# Editing a nanobody against a Corynebacterium TetR family regulator

The target was a TetR family transcriptional regulator from Corynebacterium.

Target sequence: MQLRRVTGMMPGDSAGDRAERREKSMRKDARENREEILRVARLLFAQHGLEVSMRTIASTVGVGIATLYRNFPTRADLILGLVEQGAGEVEALLDECVASWDADPEAAWQNLVHSLANLKMSALVSQIVVTPEVKEIVDRAREIRRTGIERTAEVLDHAKEAGLLTEDMTIERFHVGLATIARPLPELPVLDSQPGQTWLVDVFLKGIRPD

Starting nanobody, numbered sequentially: EVQLVESGGGVVQPGGSLRLSCAASGFTFSMYAMHWVRQAPGKGPEWVSSISGSRETTLYADSVKGRFTISRDNSKNTLYLQMNSLRPEDTALYYCARTVSGFGGSTPSLDKLDYSSQGTLVTVSS

In silico complex, binder last:
């Protein structure tokens, strides 16, 4: 092994560290409110759609409407915050896939697809595009997701090389398949959405292998 | 086993150029973001430049921006650093490093990088 970890300096950890530490404490308090607002908004949007009002979100979190707008000045800012959170989740799953690929590509691939299918954000993002004001959000959301989309496409190429994925799969078709599998069926009673979704992901994985 | 092997260092006069190479093996090179880090004598490590697996994102420390160019050839599992307009303060041991993480256009955490054990010495002096 020729790799070593060098304990050391982070960029920007020099001058002003004490002032930055105080600012980080204040940002930590604001970040906790922001994260809680995002968590509640995500649940409410999943249950009731993107029409849920900012006032309903604030009351459900237990914060004043002024606090909500301080964290998210517009509804678009809140929606983009959810897109940022989802992009971070996708990138974390891709990191795990990359870290485990060389040991077992098939397991890394299957775990990635199962994990992506279980992300609630995929269903939410598929609903974002339905209103006129959303066009500006769509462009900004696409930019936020760019790195994750590019990395996913690269993993698809490696899955093809490994014989795990048909050569004619496109990133667009892959995303549509996952969005379809992840979509809840509100008119059907589902005792546990995970068992049905897991079964469909297994069928999808078998169906997308080369002939 | 994972290996990162640097080459291309040497002694050069101020204003000169060098091209560093880093040969990678033992992992799926194109899946990793790659980085150059340098350590001047008696100092801590300093991040220099990064490039994503897709090659679409490159970042540079302010001290080298405009003078250094990072690149990679995924078909040869090789990372490069073209260093132009070299200055005495560029004198350092240069390491390549990898990380699983996408760096999203921000400076990587040095603690999360996997470095080579050797490095290649660049000396800029008259």
């Amino acid at each position: 092994m020729q790799l070593r970890r060098v304990t050391g300096m982070m960029p920007g950890d020099s001058a002003g560290d004490r002032a930055e530490r105080r600012e980080k404490s204040m940002r930590k308090d604001a970040r906790e409110n922001r994260e809680e607002i995002l968590r509640v908004a995500r649940l409410l949007f999943a249950q009731h759609g993107l029409e849920v009002s900012m006032r309903t979100i604030a009351s459900t979190v237990g914060v004043g409407i002024a606090t909500l707008y301080r964290n998210f000045p517009t509804r678009a800012d809140l929606i983009l915050g959810l897109v940022e959170q989802g992009a971070g989740e996708v990138e974390a799953l891709l990191d795990e896939c990359v870290a485990s690929w060389d040991a077992d590509p098939e397991a890394a691939w299957q775990n990635l697809v199962h994990s992506l299918a279980n992300l609630k954000m995929s269903a939410l993002v598929s609903q974002i595009v339905v209103t006129p004001e959303v066009k500006e959000i769509v462009d900004r959301a696409r930019e936020i997701r760019r790195t994750g989309i590019e990395r996913t496409a690269e993993v698809l190429d490696h899955a093809k090389e490994a014989g795990l994925l048909t050569e004619d799969m496109t990133i667009e078709r892959f995303h549509v398949g996952l969005a379809t599998i992840a979509r809840p069926l509100p008119e059907l009673p589902v005792l546990d959405s995970q068992p049905g979704q897991t079964w469909l992901v297994d069928v999808f994985l078998k169906g997308i292998r080369p002939d | 086993e994972v290996q990162l092997v640097e080459s291309g260092g040497g002694v050069v006069q101020p204003g000169g150029s060098l091209r560093l190479s880093c040969a990678a093996s033992g992992f799926t090179f194109s899946m990793y973001a790659m980085h150059w880090v340098r350590q001047a004598p008696g100092k801590g490590p300093e991040w220099v430049s990064s490039i994503s697996g897709s090659r679409e994102t490159t970042l540079y420390a302010d001290s080298v921006k405009g003078r250094f160019t990072i690149s990679r050839d995924n078909s040869k599992n090789t990372l490069y650093l073209q260093m132009n307009s070299l200055r005495p303060e560029d004198t350092a041991l240069y390491y390549c490093a990898r990380t699983v993480s996408g760096f999203g256009g921000s400076t990587p955490s040095l603690d999360k990088l996997d470095y080579s054990s050797q490095g290649t010495l660049v000396t800029v002096s008259s």

All structures and binding outcomes described here were predicted by computation, not measured.

## 1. T107P/L113F

The first variant changed Thr107 and Leu113 in the binder's CDR3 loop, neither of which kept a contact with the target. It ranked better than the starting design and became the running best. Pro107 and Phe113 also stayed off the target, so contacts did not explain the gain. Proline restricts the backbone and may have steadied the loop, but either edit could have been responsible.

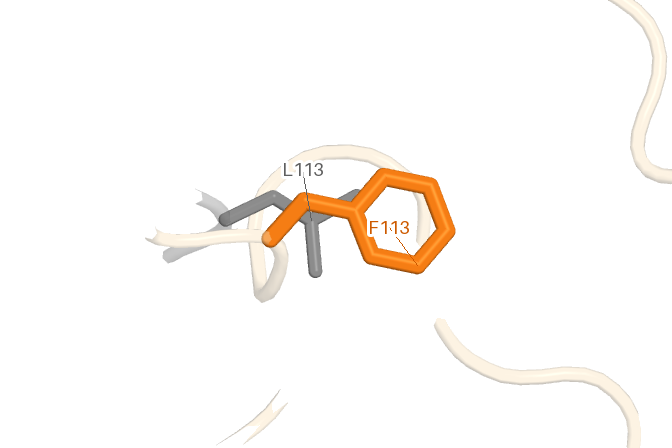
L113F, with no target residue near enough to draw; close-ups show old side chains in gray, new ones in orange and target residues in blue. The close-ups each come from a single predicted structure, whose polar contacts are dashed; the discussion ignores those that don't recur across predictions.

## 2. T28M/G53Y

In CDR1, Thr28 hydrogen-bonded to target Asp102 through both backbone and side chain, while Gly53 in CDR2 grazed target Glu154. The predicted effect was strongly negative, and both edits were dropped. No reliable binding pose emerged. Methionine lacks threonine's hydroxyl, and tyrosine needs much more room than glycine, so a lost bond and crowding were both plausible causes.

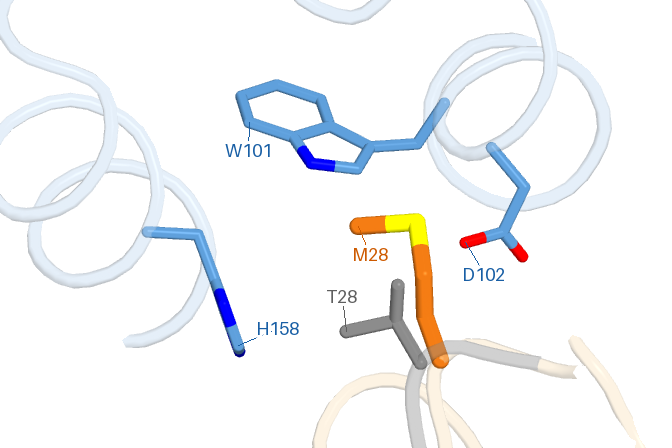
T28M overlaid on the earlier pose, near target Trp101, Asp102 and His158.

## 3. T28S/M31F

This variant changed Thr28, the partner of target Asp102, along with Met31, which lay against target Val98, Trp101 and His158. It ranked far worse than the running best and could not be placed with confidence. Since serine keeps a hydroxyl, the rigid phenylalanine ring may have been the poorer fit, although the edits were not separated.

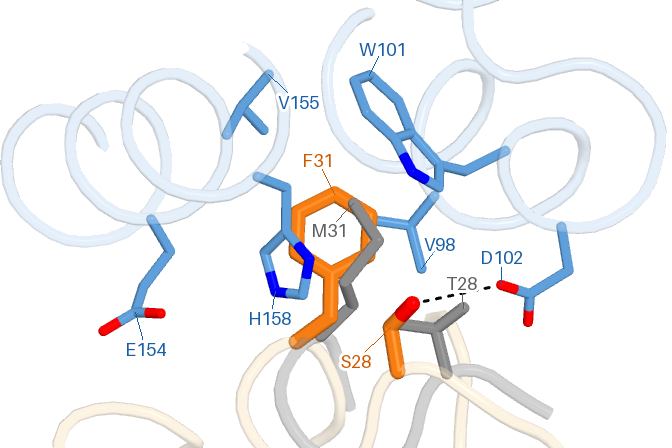
M31F and T28S among target Val98, Trp101, Asp102 and His158.

## 4. S54T/G102L

Ser54 in CDR2 rested against target Glu154 and hydrogen-bonded to it through backbone and side chain. Gly102 in CDR3 brushed target Glu91, Asp95 and Arg151. The pair ranked worse and was not kept.

The pose shifted: Thr54 bonded to target Asp157 and leaned on His158, while binder Ser52 and Gly53 took over the bonding to Glu154. Leu102 only skimmed target Thr147 and Arg151. Added bulk at either position may have pushed the binder into a less favorable arrangement.

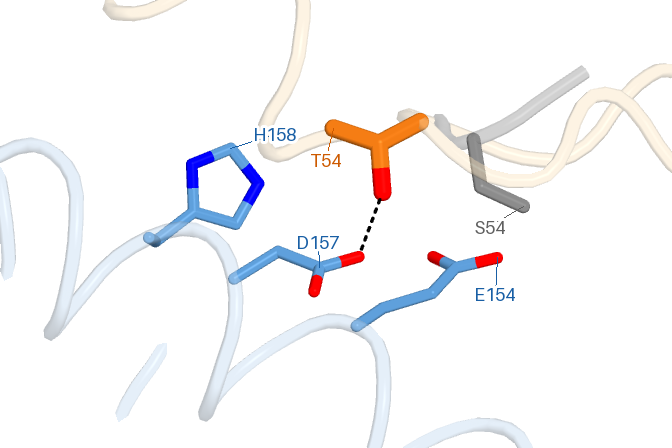
S54T with the old binder overlaid on the new pose, beside target Glu154, Asp157 and His158.

## 5. R55G/S101K

Arg55 in CDR2 had no lasting target contact, and Ser101 in CDR3 lay just within reach of target Asp95 and Arg151. The predicted effect was positive, so both edits entered the running best. Lys101 packed against Asp95 and formed a salt bridge with it, while Gly55 made no stable contact. A long, positive side chain reaching an acidic residue was the likeliest explanation, though a contribution from R55G could not be excluded.

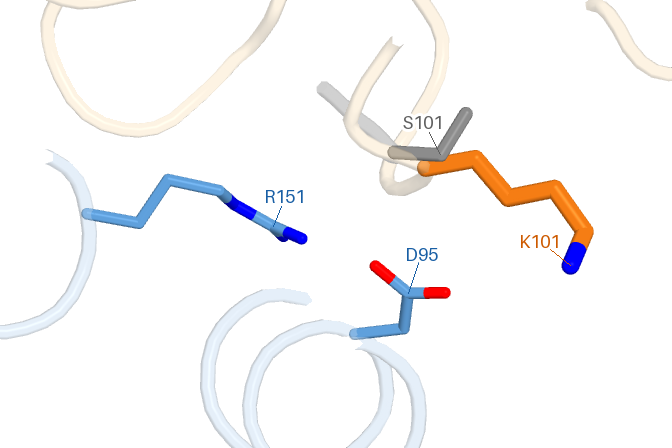
S101K beside target Asp95 and Arg151.

## 6. M31Q/V100L

Met31 sat on target Val98, Trp101 and His158. Binder Val100 covered target Asp95, Val98 and Ala99, and its backbone hydrogen-bonded to Arg151. Replacing both gave a variant that ranked far worse, with no dependable pose. Glutamine's polar amide may have suited the largely hydrophobic patch poorly, and leucine may have been too long for the space valine occupied.

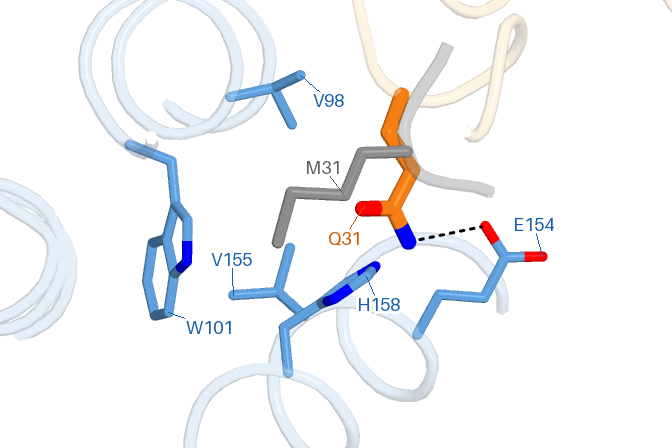
M31Q among target Val98, Trp101, Val155 and His158.

## 7. S52T/E56R

Neither Ser52 nor Glu56, both in CDR2, had a persistent target contact in the running best. This variant ranked better, and both edits were carried forward. Thr52 lightly touched target Glu154, and Arg56 found no steady partner, so direct contacts explained little. Exchanging a negative charge for a positive one may have suited the acidic surroundings of target Glu150 and Glu154.

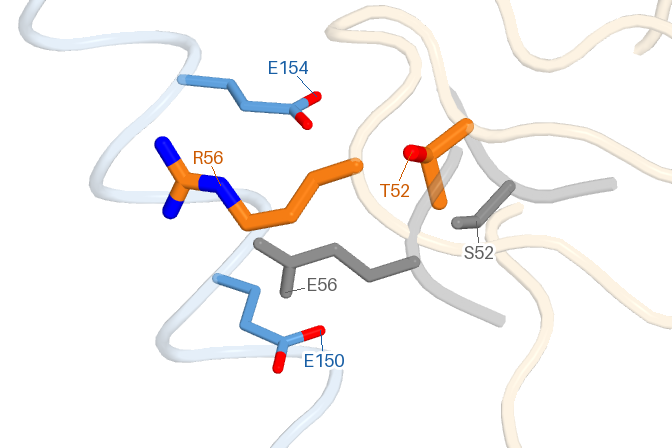
S52T and E56R near target Glu150 and Glu154.

## 8. F27N/G102E

Phe27 in CDR1 had only glancing contact with target Asp102, as did binder Gly102 with target Glu91, Asp95 and Arg151. The result was a large negative predicted effect.

Asn27 grazed target His158, and Glu102 settled against target Thr147 and Arg151. Binder Ser30 gained hydrogen bonds, but Thr28 lost its backbone bond, Ser54 its side-chain bond and Lys101 its salt bridge. The new contacts apparently did not repay those losses.

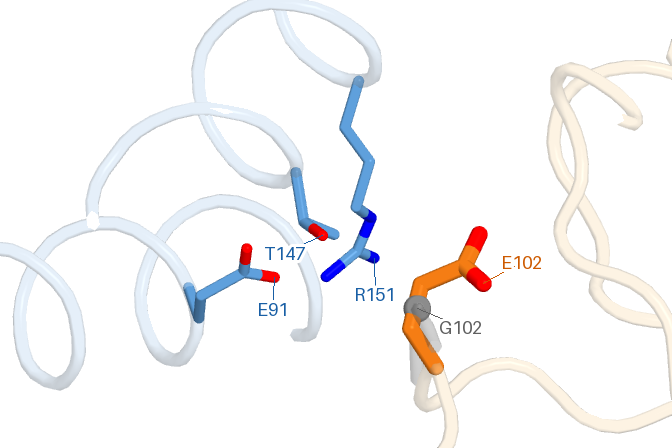
G102E beside target Glu91, Thr147 and Arg151.

## 9. T28V/Y32H

Thr28 hydrogen-bonded to target Asp102, while Tyr32, also in CDR1, packed against target Val98 and bonded to its backbone. The variant ranked far worse than the running best.

Val28 rested on Asp102 and kept the backbone bond, and His32 still lay against Val98, but both side-chain hydrogen bonds were gone. Valine is nearly threonine's shape with a methyl in place of the hydroxyl, and histidine has less reach than tyrosine. This suggested that one or both hydroxyls supplied something packing could not replace.

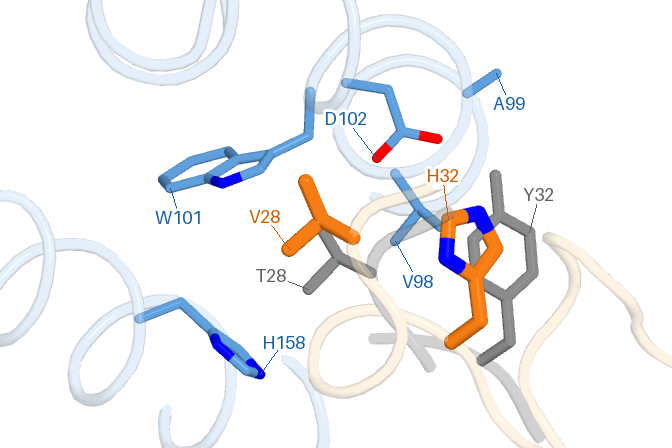
T28V and Y32H with target Val98, Ala99, Trp101, Asp102 and His158.

## 10. T52K/G102W

Thr52 made marginal contact with target Glu154, and binder Gly102 with target Glu91, Asp95 and Arg151. The predicted effect was sharply negative, and no trustworthy pose was found. Lysine could in principle pair with a glutamate, but both replacements were much larger than the originals and may not have fitted.

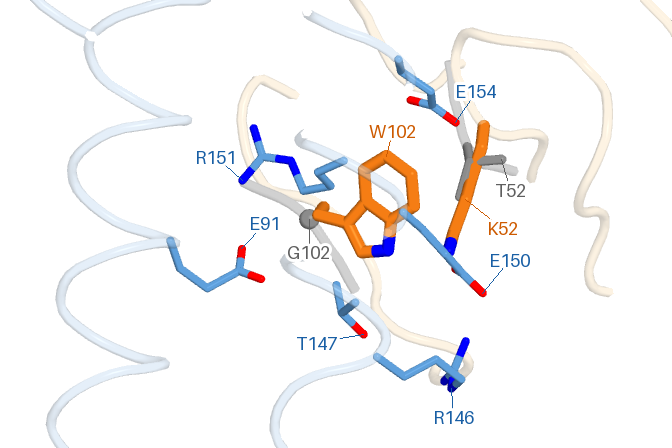
G102W and T52K with target Glu91, Thr147, Glu150, Arg151 and Glu154.

## 11. S106G/S109D

Ser106 and Ser109 belonged to a stretch of CDR3 without steady target contacts. This pair ranked worse, leaving the running best unchanged. Gly106 and Asp109 did not engage the target either, so the interface offered no explanation. A looser loop or an added negative charge near an acidic target surface could have contributed.

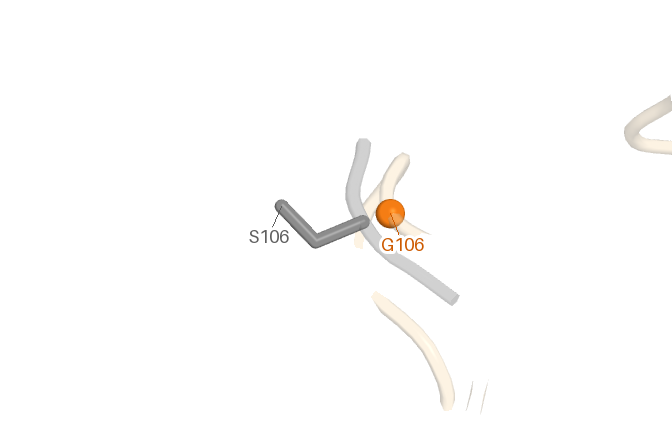
S106G, with no target residue close enough to be shown.

## 12. F27R/M31T

Both edits fell in CDR1, where Phe27 brushed target Asp102 and Met31 covered target Val98, Trp101 and His158. The variant ranked far worse and had no convincing pose. Threonine is short, branched and polar, so it probably could not span methionine's patch. Losing the Phe27 ring may also have disturbed the loop.

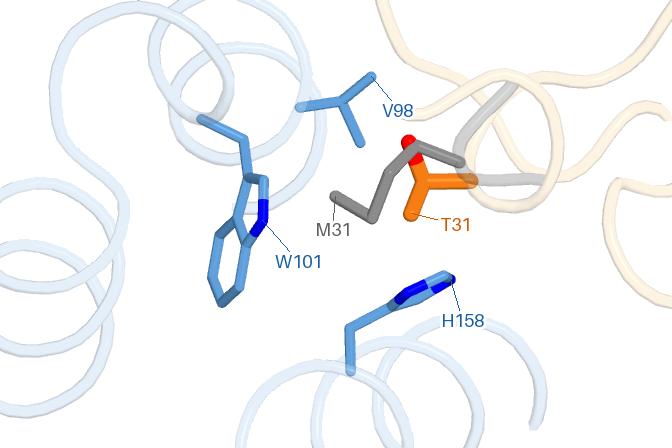
M31T overlaid on the earlier pose, with target Val98, Trp101 and His158.

## 13. S30D/G102Y

Ser30 in CDR1 just reached target His158, and binder Gly102 sat at the fringe of target Glu91, Asp95 and Arg151. Together the edits had a strongly negative predicted effect.

Asp30 packed against His158 but came close to the like charge of target Glu161. Tyr102 lay on target Thr147 and Arg151. Charge repulsion, or the loss of glycine's backbone freedom, may have outweighed the extra packing.

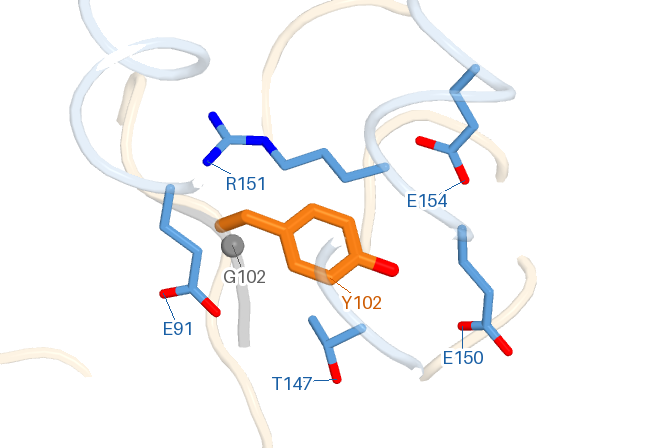
G102Y among target Glu91, Thr147, Glu150, Arg151 and Glu154.

## 14. G53A/G102Q

Here two binder glycines gained side chains. Gly53 had grazed target Glu154, and Gly102 had grazed target Glu91, Asp95 and Arg151. Against the running best, the variant ranked far worse.

Ala53 held no contact, and Gln102 pressed against Arg151. Binder Arg56 gained a salt bridge to target Glu150, but Val100 lost its backbone bond to Arg151 and Ser54 its packing on Glu154. Each loss was near an edit, suggesting that the glycines had helped their neighbors sit closely on the target.

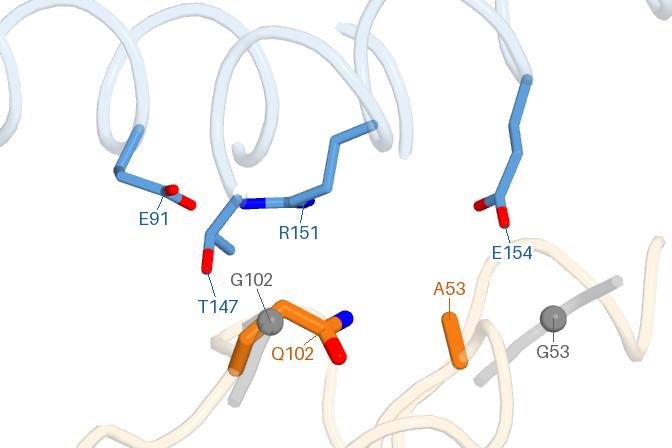
G102Q and G53A with target Glu91, Thr147, Arg151 and Glu154.

## 15. F27R/S30T

Binder Phe27 and Ser30 made faint contact with target Asp102 and His158, respectively. The predicted effect of replacing them was negative and large.

Arg27 skimmed target His158 and Glu161, Thr30 hydrogen-bonded to His158, and binder Thr57 gained a bond to target Arg146. However, the Thr28 backbone bond and Lys101 salt bridge disappeared, as they had with F27N/G102E. The Phe27 ring may have supported the loop's shape, although it was never edited alone.

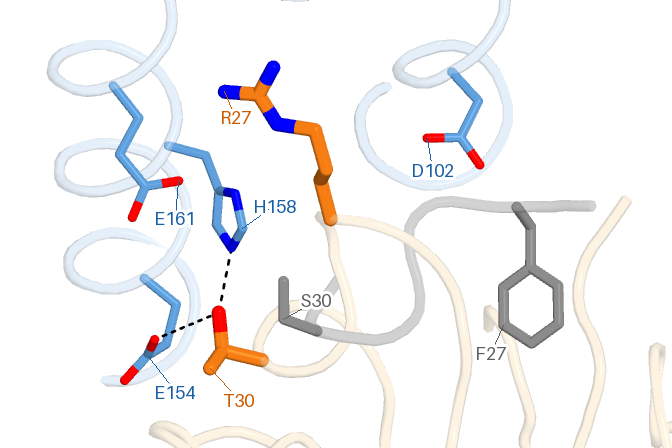
S30T and F27R near target Asp102, Glu154, His158 and Glu161.

## 16. S30L/M31N

Ser30 lightly touched target His158, and its neighbor Met31 nestled against target Val98, Trp101 and His158. This variant ranked far worse, and its placement was uncertain. Short, polar asparagine was probably a poor substitute on that patch. Four different replacements of Met31 had now gone without a reliable pose, which pointed to methionine's importance even though each came with another edit.

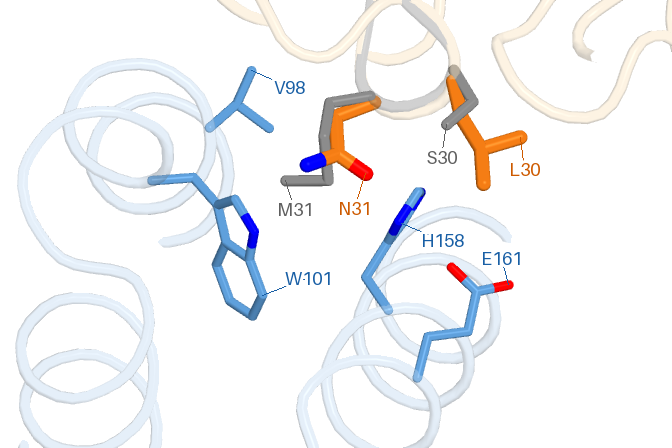
M31N and S30L overlaid on the earlier pose, with target Val98, Trp101, His158 and Glu161.

## 17. F27Y/K101L

Phe27 grazed target Asp102, and binder Lys101 formed the salt bridge with target Asp95. The variant ranked worse and was set aside.

Tyr27 kept the same light contact, whereas Leu101 only brushed target Asp95 and Arg151. Binder Thr57 gained a hydrogen bond to target Glu150. With an aromatic ring preserved at position 27, the missing salt bridge was the more likely cause, consistent with the gain from R55G/S101K.

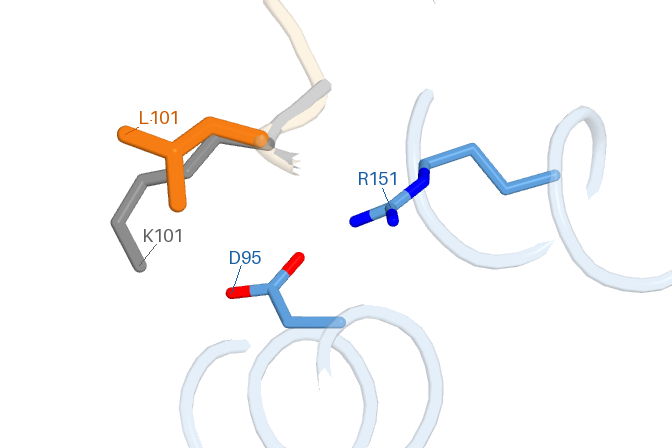
K101L beside target Asp95 and Arg151.

## The overall best and what the predictions favored

Variant 7 was the overall best, carrying S52T/R55G/E56R/S101K/T107P/L113F. It ranked far better than the start, and its interface was predicted with confidence.

Final sequence: EVQLVESGGGVVQPGGSLRLSCAASGFTFSMYAMHWVRQAPGKGPEWVSSITGSGRTTLYADSVKGRFTISRDNSKNTLYLQMNSLRPEDTALYYCARTVKGFGGSPPSLDKFDYSSQGTLVTVSS

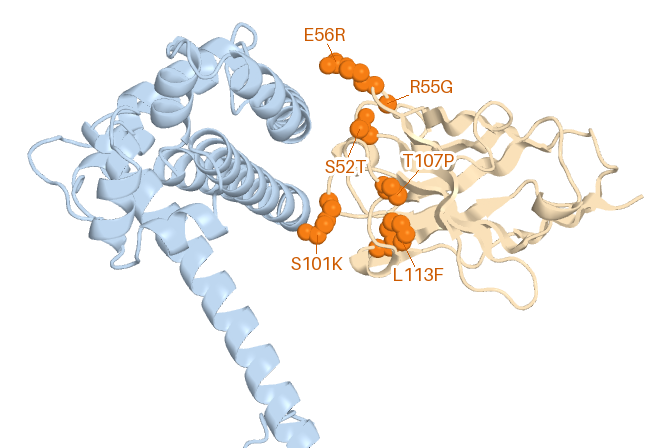
The final complex, with the target pale blue, the binder pale orange and side chains that differ from the start as orange spheres.

The predictions favored a hydrophobic center, with flexible Met31 on target Val98, Trp101 and His158, and compact Val100 on target Asp95, Val98 and Ala99, its backbone bonded to Arg151. Around it they favored hydroxyl-bearing side chains: Thr28 for target Asp102, Tyr32 for the backbone of target Val98, and Ser54 for target Glu154. A positive Lys101 facing target Asp95 completed the interface.

Because all edits came in pairs, preferences at single positions remained inferences. Within that limit, the predictions favored keeping glycine at binder positions 53 and 102 and an aromatic ring at 27. They disfavored replacing Met31, removing the hydroxyls at 28 and 32, placing an acid near target Glu161, and gaining peripheral contacts at the cost of the established hydrogen bonds and salt bridge.